The target is a ParB/Sulfiredoxin domain-containing protein from Acaryochloris.

Target sequence: MSIHRYDLQLTENLSISKIKIDQEIQVLSKSNDAVISEFAEAMRKGADFPPITVFYDGSEYWLADGFSRIKAKEANGDSYILAEVEFGSRHEAKLYAVVTNTNQKSN

Starting nanobody, numbered sequentially rather than by an antibody scheme: QVQLVESGGGLVQPGGSLRLSCAASGFTSSEYVMSWVRQAPGEGFEWVSSILPDGEVEDGDSAKGRFTTSRDDAKNTLYLQMSNLQPEDTGVYYCATRKVSSDSGGSASWGQGTQVTVSS

This is the structural model for those sequences.
């Protein structure tokens, strides 16, 4: 077994109330109302969505990717969302979000 | 292709010091973050520190004031200098690397870890 290529994914069904969004990246969370509505409807119909990405710094979970998906869960009145947990700082979550947004216009 | 091998763990008395190393290969990109993450027996993972591609170090609460993270670019090796170790620092210490940004699923690579035990 070759451990040097090991991918470790830590996913959990995380309470949405525990997820914080850095103020500097709040603008990423307010676009695409049509996308949020579409996602919310698809979720109600049982569509699978990839996990969101959060960074855990030992105290707080910082949202790094999946802004429309979390808002869609909230729109459906859900309390939990599937999240891939990375370990790092609020700053790292912000960098992740900013770089991801630069490479992708609709996330 | 990415390989991470941790070393330098061991048994140390409270108040003691250890220097952990993580030999890395398969990347030298300015796009990678390297991190120390630890897991105490029966606990979840705890972020210790990260070093960003530009050399900026981010410390978690457990590292501030006691641990120093550095990287030797010539050797592609990450270090964690730990001082004033306490029993609460006991655990397996992992080296992990990932790109600054990526979609989910397998962007992080982890080593097998090195055991640190702080006991009198």

All structures and binding changes here are computed predictions, not measurements.

## Val100Ala

Judged against the starting nanobody, the first parent, Val100Ala is predicted to confer greatly diminished binding. In the binder's CDR3 loop, Val100 rests against Leu95 on a target helix. Alanine lacks valine's branching methyl groups, and the mutant has no reliable placement on the target. The position probably needs enough hydrophobic bulk to reach that leucine, and valine stays.

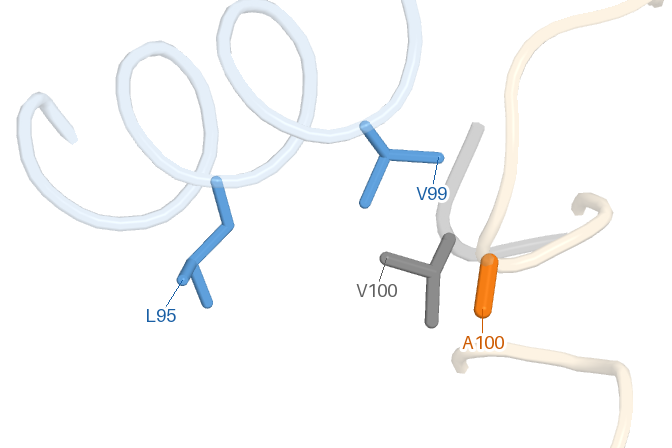
Val100Ala beside target Leu95 and Val99, with the old side chain gray, the new one orange and target residues blue. Each close-up shows one of several predicted models, with close polar atoms joined by dashes; only those that persist from model to model count as bonds in the text.

## Leu52Phe

When Leu52Phe is introduced into the parent, predicted binding is greatly improved. Leu52, in CDR2, only grazes target His91, Glu92 and Leu95, whereas phenylalanine packs against them. Its broad, flat ring plausibly covers helix surface that leucine cannot.

Elsewhere, binder Val33 now meets target Glu92, binder Glu58 hydrogen-bonds to target His91, and binder Arg98 gains a salt bridge to target Glu86, suggesting a closer fit overall. This mutant becomes the parent.

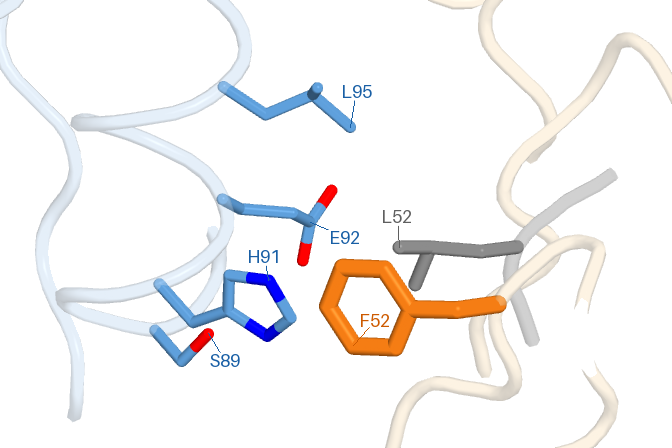
Leu52Phe beside target Ser89, His91, Glu92 and Leu95.

## Ser102Ile+Asp103Asn

Ser102Ile+Asp103Asn is expected to make a far poorer binder than the parent. In the parent's CDR3, Ser102 forms a backbone hydrogen bond with target Asn103, which binder Asp103 lightly brushes. The mutant cannot be placed with confidence. A bulky, branched isoleucine might reshape the loop, or the lost negative charge might matter, but the effects cannot be separated.

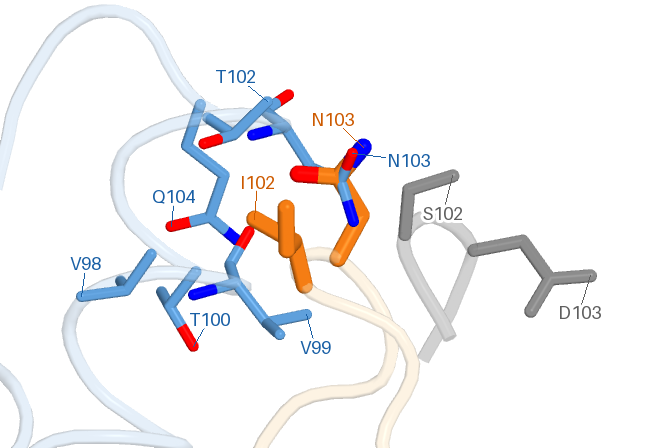
Ser102Ile+Asp103Asn laid onto the parent's pose, near target Val99, Thr102 and Asn103.

## Gly105Met+Ala108His

In the Gly105Met+Ala108His mutant, modelled binding is weaker than in the parent. Gly105 in CDR3 makes a backbone hydrogen bond with target Tyr96, while methionine finds no lasting contact. Binder Ala108 skims target Glu86, and histidine adds only glancing contact with target Leu8 and Gln9. The lost hydrogen bond is a plausible cost, though either substitution could be responsible.

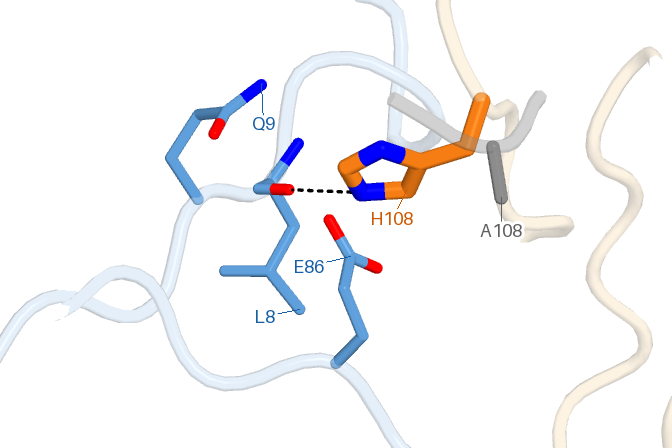
Ala108His beside target Leu8, Gln9 and Glu86.

## Phe52Asn+Ser102Thr

Consider Phe52Asn+Ser102Thr. It badly hurts predicted binding relative to the parent. A small polar amide replaces the CDR2 ring that covers target His91, Glu92 and Leu95, while threonine adds a branch where CDR3 makes its backbone hydrogen bond with target Asn103. No convincing complex emerges. The earlier gain from phenylalanine makes the missing ring the likelier cause, without clearing threonine.

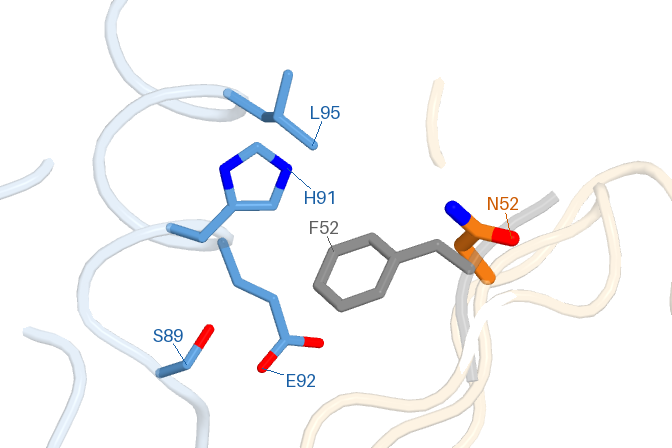
Phe52Asn beside target Ser89, His91, Glu92 and Leu95.

## Phe52Ser

Phe52Ser, compared with the parent, is predicted to reduce affinity sharply. Here the ring is removed with no other change, and the binding orientation becomes uncertain. Serine is probably too small to span target His91, Glu92 and Leu95. Even polar residues such as histidine and glutamate offer carbon surface for packing, so a polar partner does not automatically suit them.

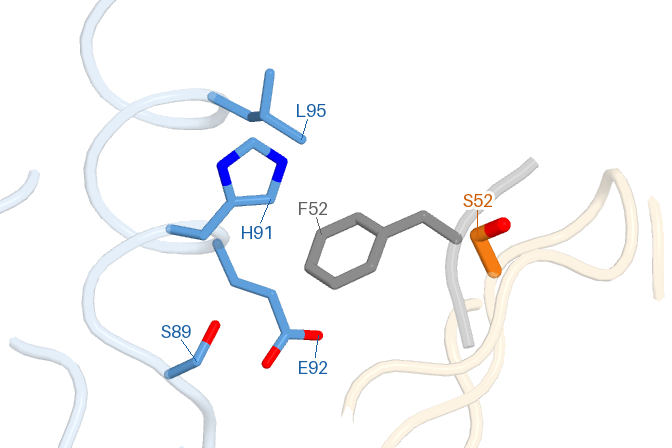
Phe52Ser beside target Ser89, His91, Glu92 and Leu95.

## Phe52Leu+Asp103Leu

Judged against the parent, Phe52Leu+Asp103Leu confers much poorer computed binding. CDR2 returns to the leucine that only grazes the target helix, and CDR3 trades an aspartate at the edge of target Asn103 for a hydrophobic side chain. Undoing Leu52Phe should itself be costly. However, the starting nanobody has a defined pose with Leu52 and this mutant does not, which hints that Asp103Leu also contributes.

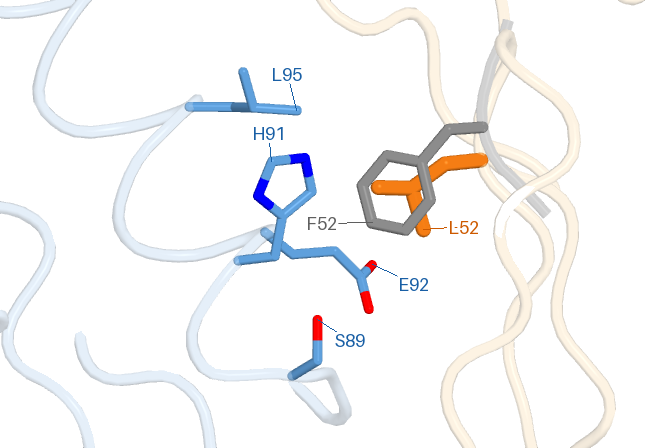
Phe52Leu beside target Ser89, His91, Glu92 and Leu95.

## Ser109Arg

When Ser109Arg is introduced into the parent, predicted binding is severely weakened. Ser109, at the end of CDR3, hydrogen-bonds to target Arg5. The substitution puts a long, positively charged side chain near another, and no dependable pose results. Charge repulsion and crowding are both reasonable explanations.

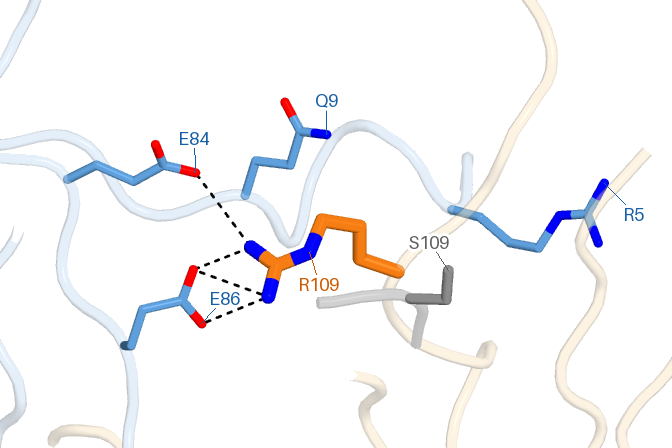
Ser109Arg beside target Arg5, Gln9, Glu84 and Glu86.

## Arg98Ile

Arg98Ile is expected to give a much poorer binder than the parent. Arg98 in CDR3 forms salt bridges with target Glu86 and Glu92 while lying against target Phe55, Glu86 and Tyr96. With isoleucine, the nanobody has no settled position. This acidic, aromatic patch seems to suit arginine's long chain and flat, charged tip, neither of which isoleucine supplies.

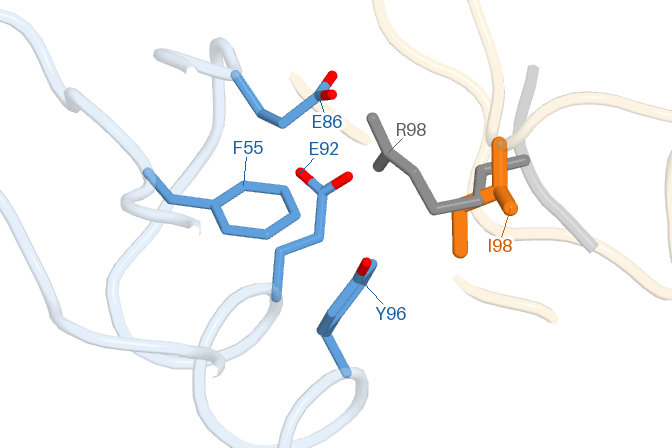
Arg98Ile laid onto the parent's pose, among target Phe55, Glu86, Glu92 and Tyr96.

## Val100Ile

In the Val100Ile mutant, predicted binding is stronger than in the parent. Like valine, isoleucine packs against target Leu95, and its extra carbon may fill the space better, consistent with the loss seen with alanine. Binder Ser107 also gains a hydrogen bond to target Glu84, while binder Ser50 loses its bond to target Glu92, so the benefit may not be purely local. The new parent carries Phe52 and Ile100.

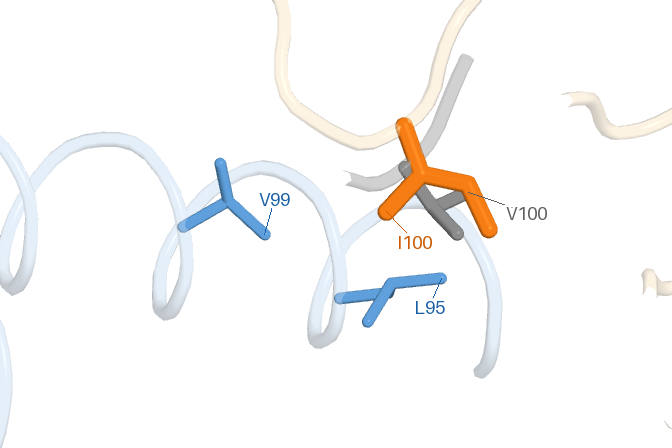
Val100Ile beside target Leu95 and Val99.

## Arg98Asn+Ser109Thr

Take Arg98Asn+Ser109Thr. It greatly hurts modelled binding compared with the parent. Asparagine is short and neutral, so it cannot reproduce arginine's salt bridges to target Glu86 and Glu92, and the complex becomes ill-defined. Binder Ser109 has no persistent contact in this parent. Together with Arg98Ile, that points toward the lost arginine, although threonine's share is unknown.

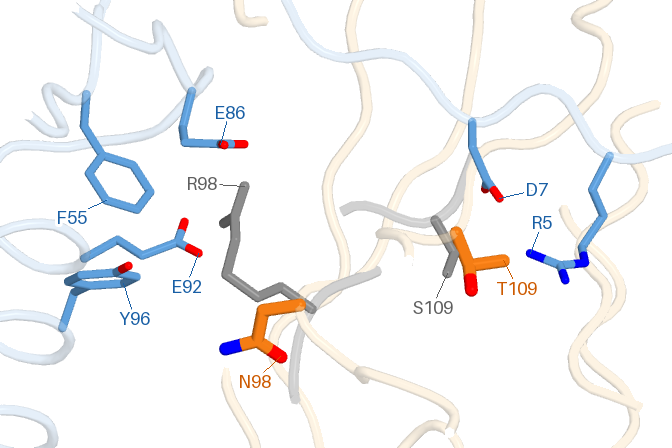
Arg98Asn+Ser109Thr laid onto the parent's pose, near target Arg5, Phe55, Glu86, Glu92 and Tyr96.

## Ser107Asn+Ser109Ile

Ser107Asn+Ser109Ile, compared with the parent, is predicted to reduce affinity. Ser107 in CDR3 sits against target Gln9 and hydrogen-bonds to it and to target Glu84. Asparagine keeps none of this, and binder position 109 lacks a steady partner before and after.

Binder Ser50 regains its bond to target Glu92 and binder Ile100 reaches target Tyr96, but binder Glu58 now lies near the like-charged Glu92. Lost bonds and repulsion may outweigh the gains.

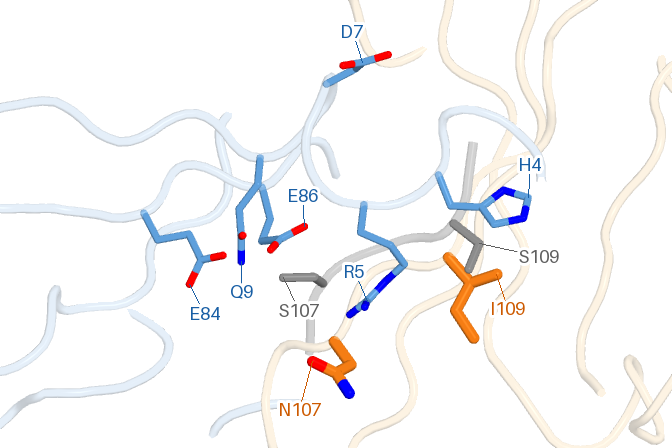
Ser107Asn+Ser109Ile near target Arg5, Gln9, Glu84 and Glu86.

## Ser102Gly+Ser107Leu

Judged against the parent, Ser102Gly+Ser107Leu is predicted to confer far weaker binding. In this parent, binder Ser102 only brushes target Val99, but glycine could loosen CDR3. Leucine lacks the hydroxyl of binder Ser107, the hydrogen-bonding partner of target Gln9 and Glu84. The mutant has no trustworthy pose, and either change could explain that.

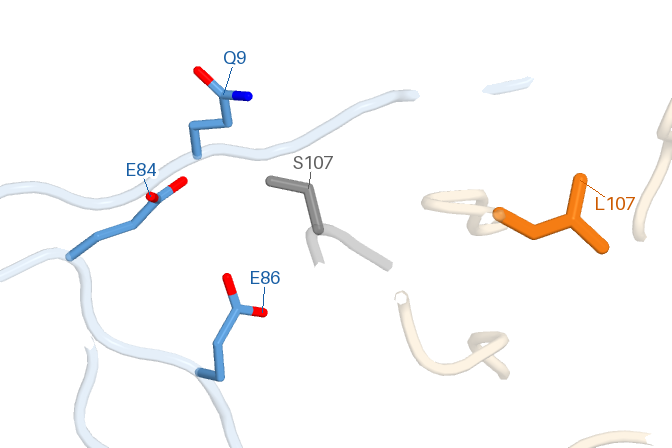
Ser107Leu laid onto the parent's pose, near target Gln9, Glu84 and Glu86.

## Ser35Ile

When Ser35Ile enters the parent, computed binding falls steeply. Ser35 in CDR1 makes only marginal contact with target Glu92, yet the mutant cannot be reliably positioned. That contact alone does not explain the loss. Isoleucine may crowd a tight space or put hydrophobic bulk beside the glutamate's charge.

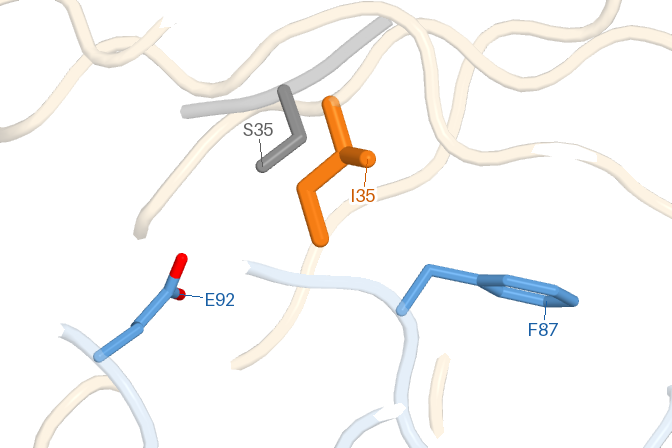
Ser35Ile beside target Phe87 and Glu92.

## Ser50His

Ser50His is expected to yield a far poorer binder than the parent. Ser50 in CDR2 just reaches target Glu92, and with histidine no clear binding mode remains. Binder Val33, Phe52 and Arg98 already surround that glutamate, so there may be no room for another ring. A lightly contacting residue can still matter by being small.

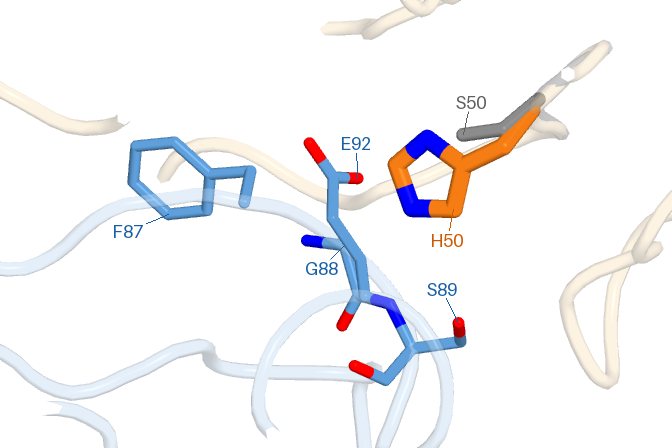
Ser50His laid onto the parent's pose, near target Phe87, Gly88, Ser89 and Glu92.

## Gly106Phe

In the Gly106Phe mutant, predicted binding is much weaker than in the parent. Gly106 in CDR3 skims target Tyr96, whereas phenylalanine finds no stable partner. Binder Ser107 loses its hydrogen bonds to target Gln9 and Glu84. Binder Ser50 bonds to target Glu92 again, but binder Glu58 approaches that same negative charge. Glycine probably permits a loop shape that phenylalanine disrupts.

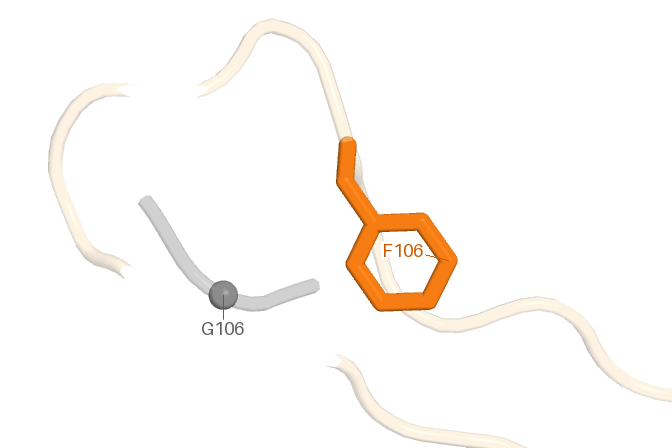
Gly106Phe with the parent laid onto the mutant's pose and no target residue close enough to draw.

## Phe52Thr

Now consider Phe52Thr. It severely hurts predicted binding relative to the parent. The ring's packing against target His91, Glu92 and Leu95 gives way to an uncertain placement. Threonine has a methyl group that serine lacks, but apparently still offers too little surface, as expected if even leucine falls short.

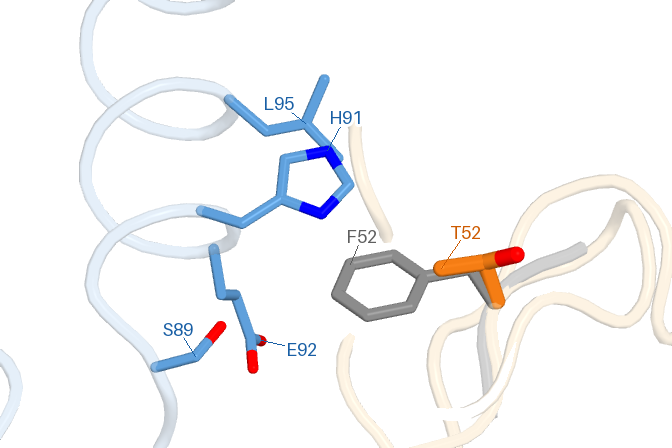
Phe52Thr laid onto the parent's pose, beside target Ser89, His91, Glu92 and Leu95.

## Glu58Asp+Ser107Lys

Glu58Asp+Ser107Lys, compared with the parent, is predicted to enhance affinity. In CDR2, Asp58 keeps glutamate's hydrogen bonds to target Ser89 and His91, while its packing shifts from His91 to Ser89. In CDR3, Lys107 keeps the hydrogen bond to target Gln9 but gives up the packing there and the bond to target Glu84.

The shorter acid may stay clear of target Glu92, and lysine may complement the acidic surface nearby, although it forms no salt bridge. Neither substitution can be credited alone, and both pass into the new parent.

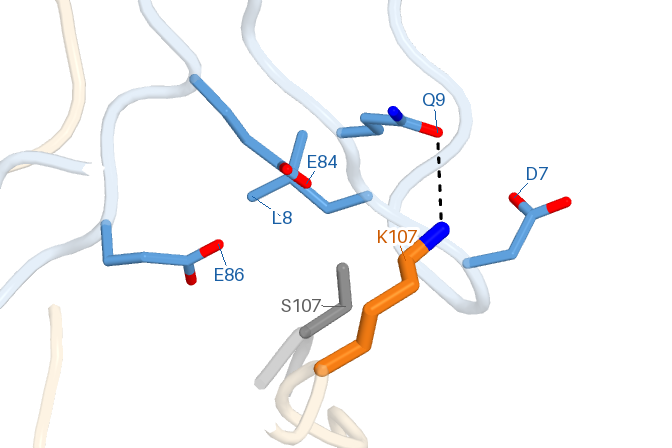
Ser107Lys near target Asp7, Leu8, Gln9, Glu84 and Glu86.

## Phe52Asn

Judged against the parent, Phe52Asn confers greatly diminished predicted binding. Without the ring against target His91, Glu92 and Leu95, the nanobody again lacks a credible pose. This time Ser102Thr is absent, so asparagine alone is enough to cause the loss in this parent, probably because it is too small and polar. Phenylalanine stays.

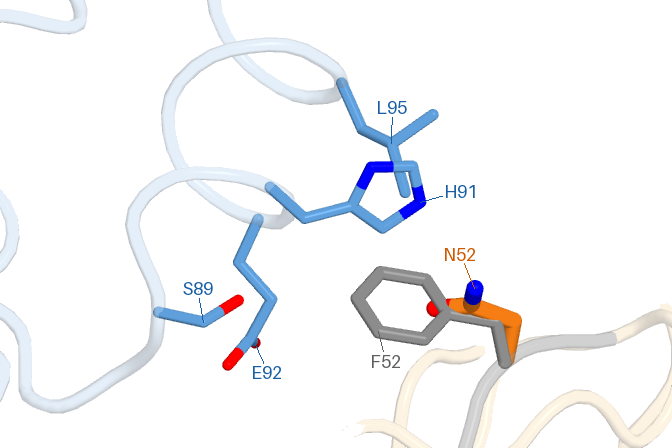
Phe52Asn beside target Ser89, His91, Glu92 and Leu95.

## What the predictions favor

The best design carries Leu52Phe+Glu58Asp+Val100Ile+Ser107Lys. It is predicted to bind far better than the starting nanobody, with a confidently modelled interface.

Final sequence: QVQLVESGGGLVQPGGSLRLSCAASGFTSSEYVMSWVRQAPGEGFEWVSSIFPDGEVDDGDSAKGRFTTSRDDAKNTLYLQMSNLQPEDTGVYYCATRKISSDSGGKASWGQGTQVTVSS

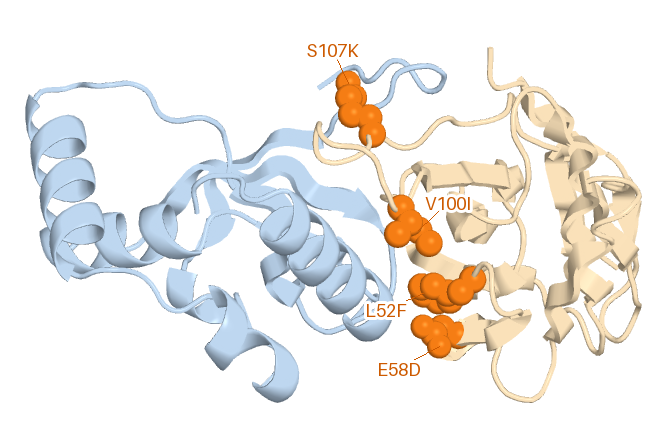
The final complex, with the target pale blue, the binder pale orange and side chains that differ from the start as orange spheres.

Against the target helix, the predictions favor phenylalanine at binder position 52, covering target His91, Glu92 and Leu95, and a sizeable hydrophobic residue, isoleucine, at binder position 100. They favor arginine at binder position 98 to pair with target Glu86 and Glu92. Binder Asp58 and Lys107 are favored as a pair, the acid hydrogen-bonding to target Ser89 and His91 and the lysine to target Gln9.

The binder's framework supplies aromatic packing: Phe45, Trp47 and Trp110 gather around target Phe87, with Phe45 and Trp110 also meeting target Leu8. Binder Val33 rests against target Glu92. No mutant tests these positions, so the case for keeping them rests on contacts alone.

In the binder, the predictions disfavor smaller side chains at 52 or 100, neutral replacements at 98, bulk at Ser35, Ser50 or Gly106, and arginine at 109, near target Arg5. Paired substitutions involving binder positions 102, 103, 105 and 108 also fare poorly, so that part of CDR3 is best left intact until single changes show what it tolerates.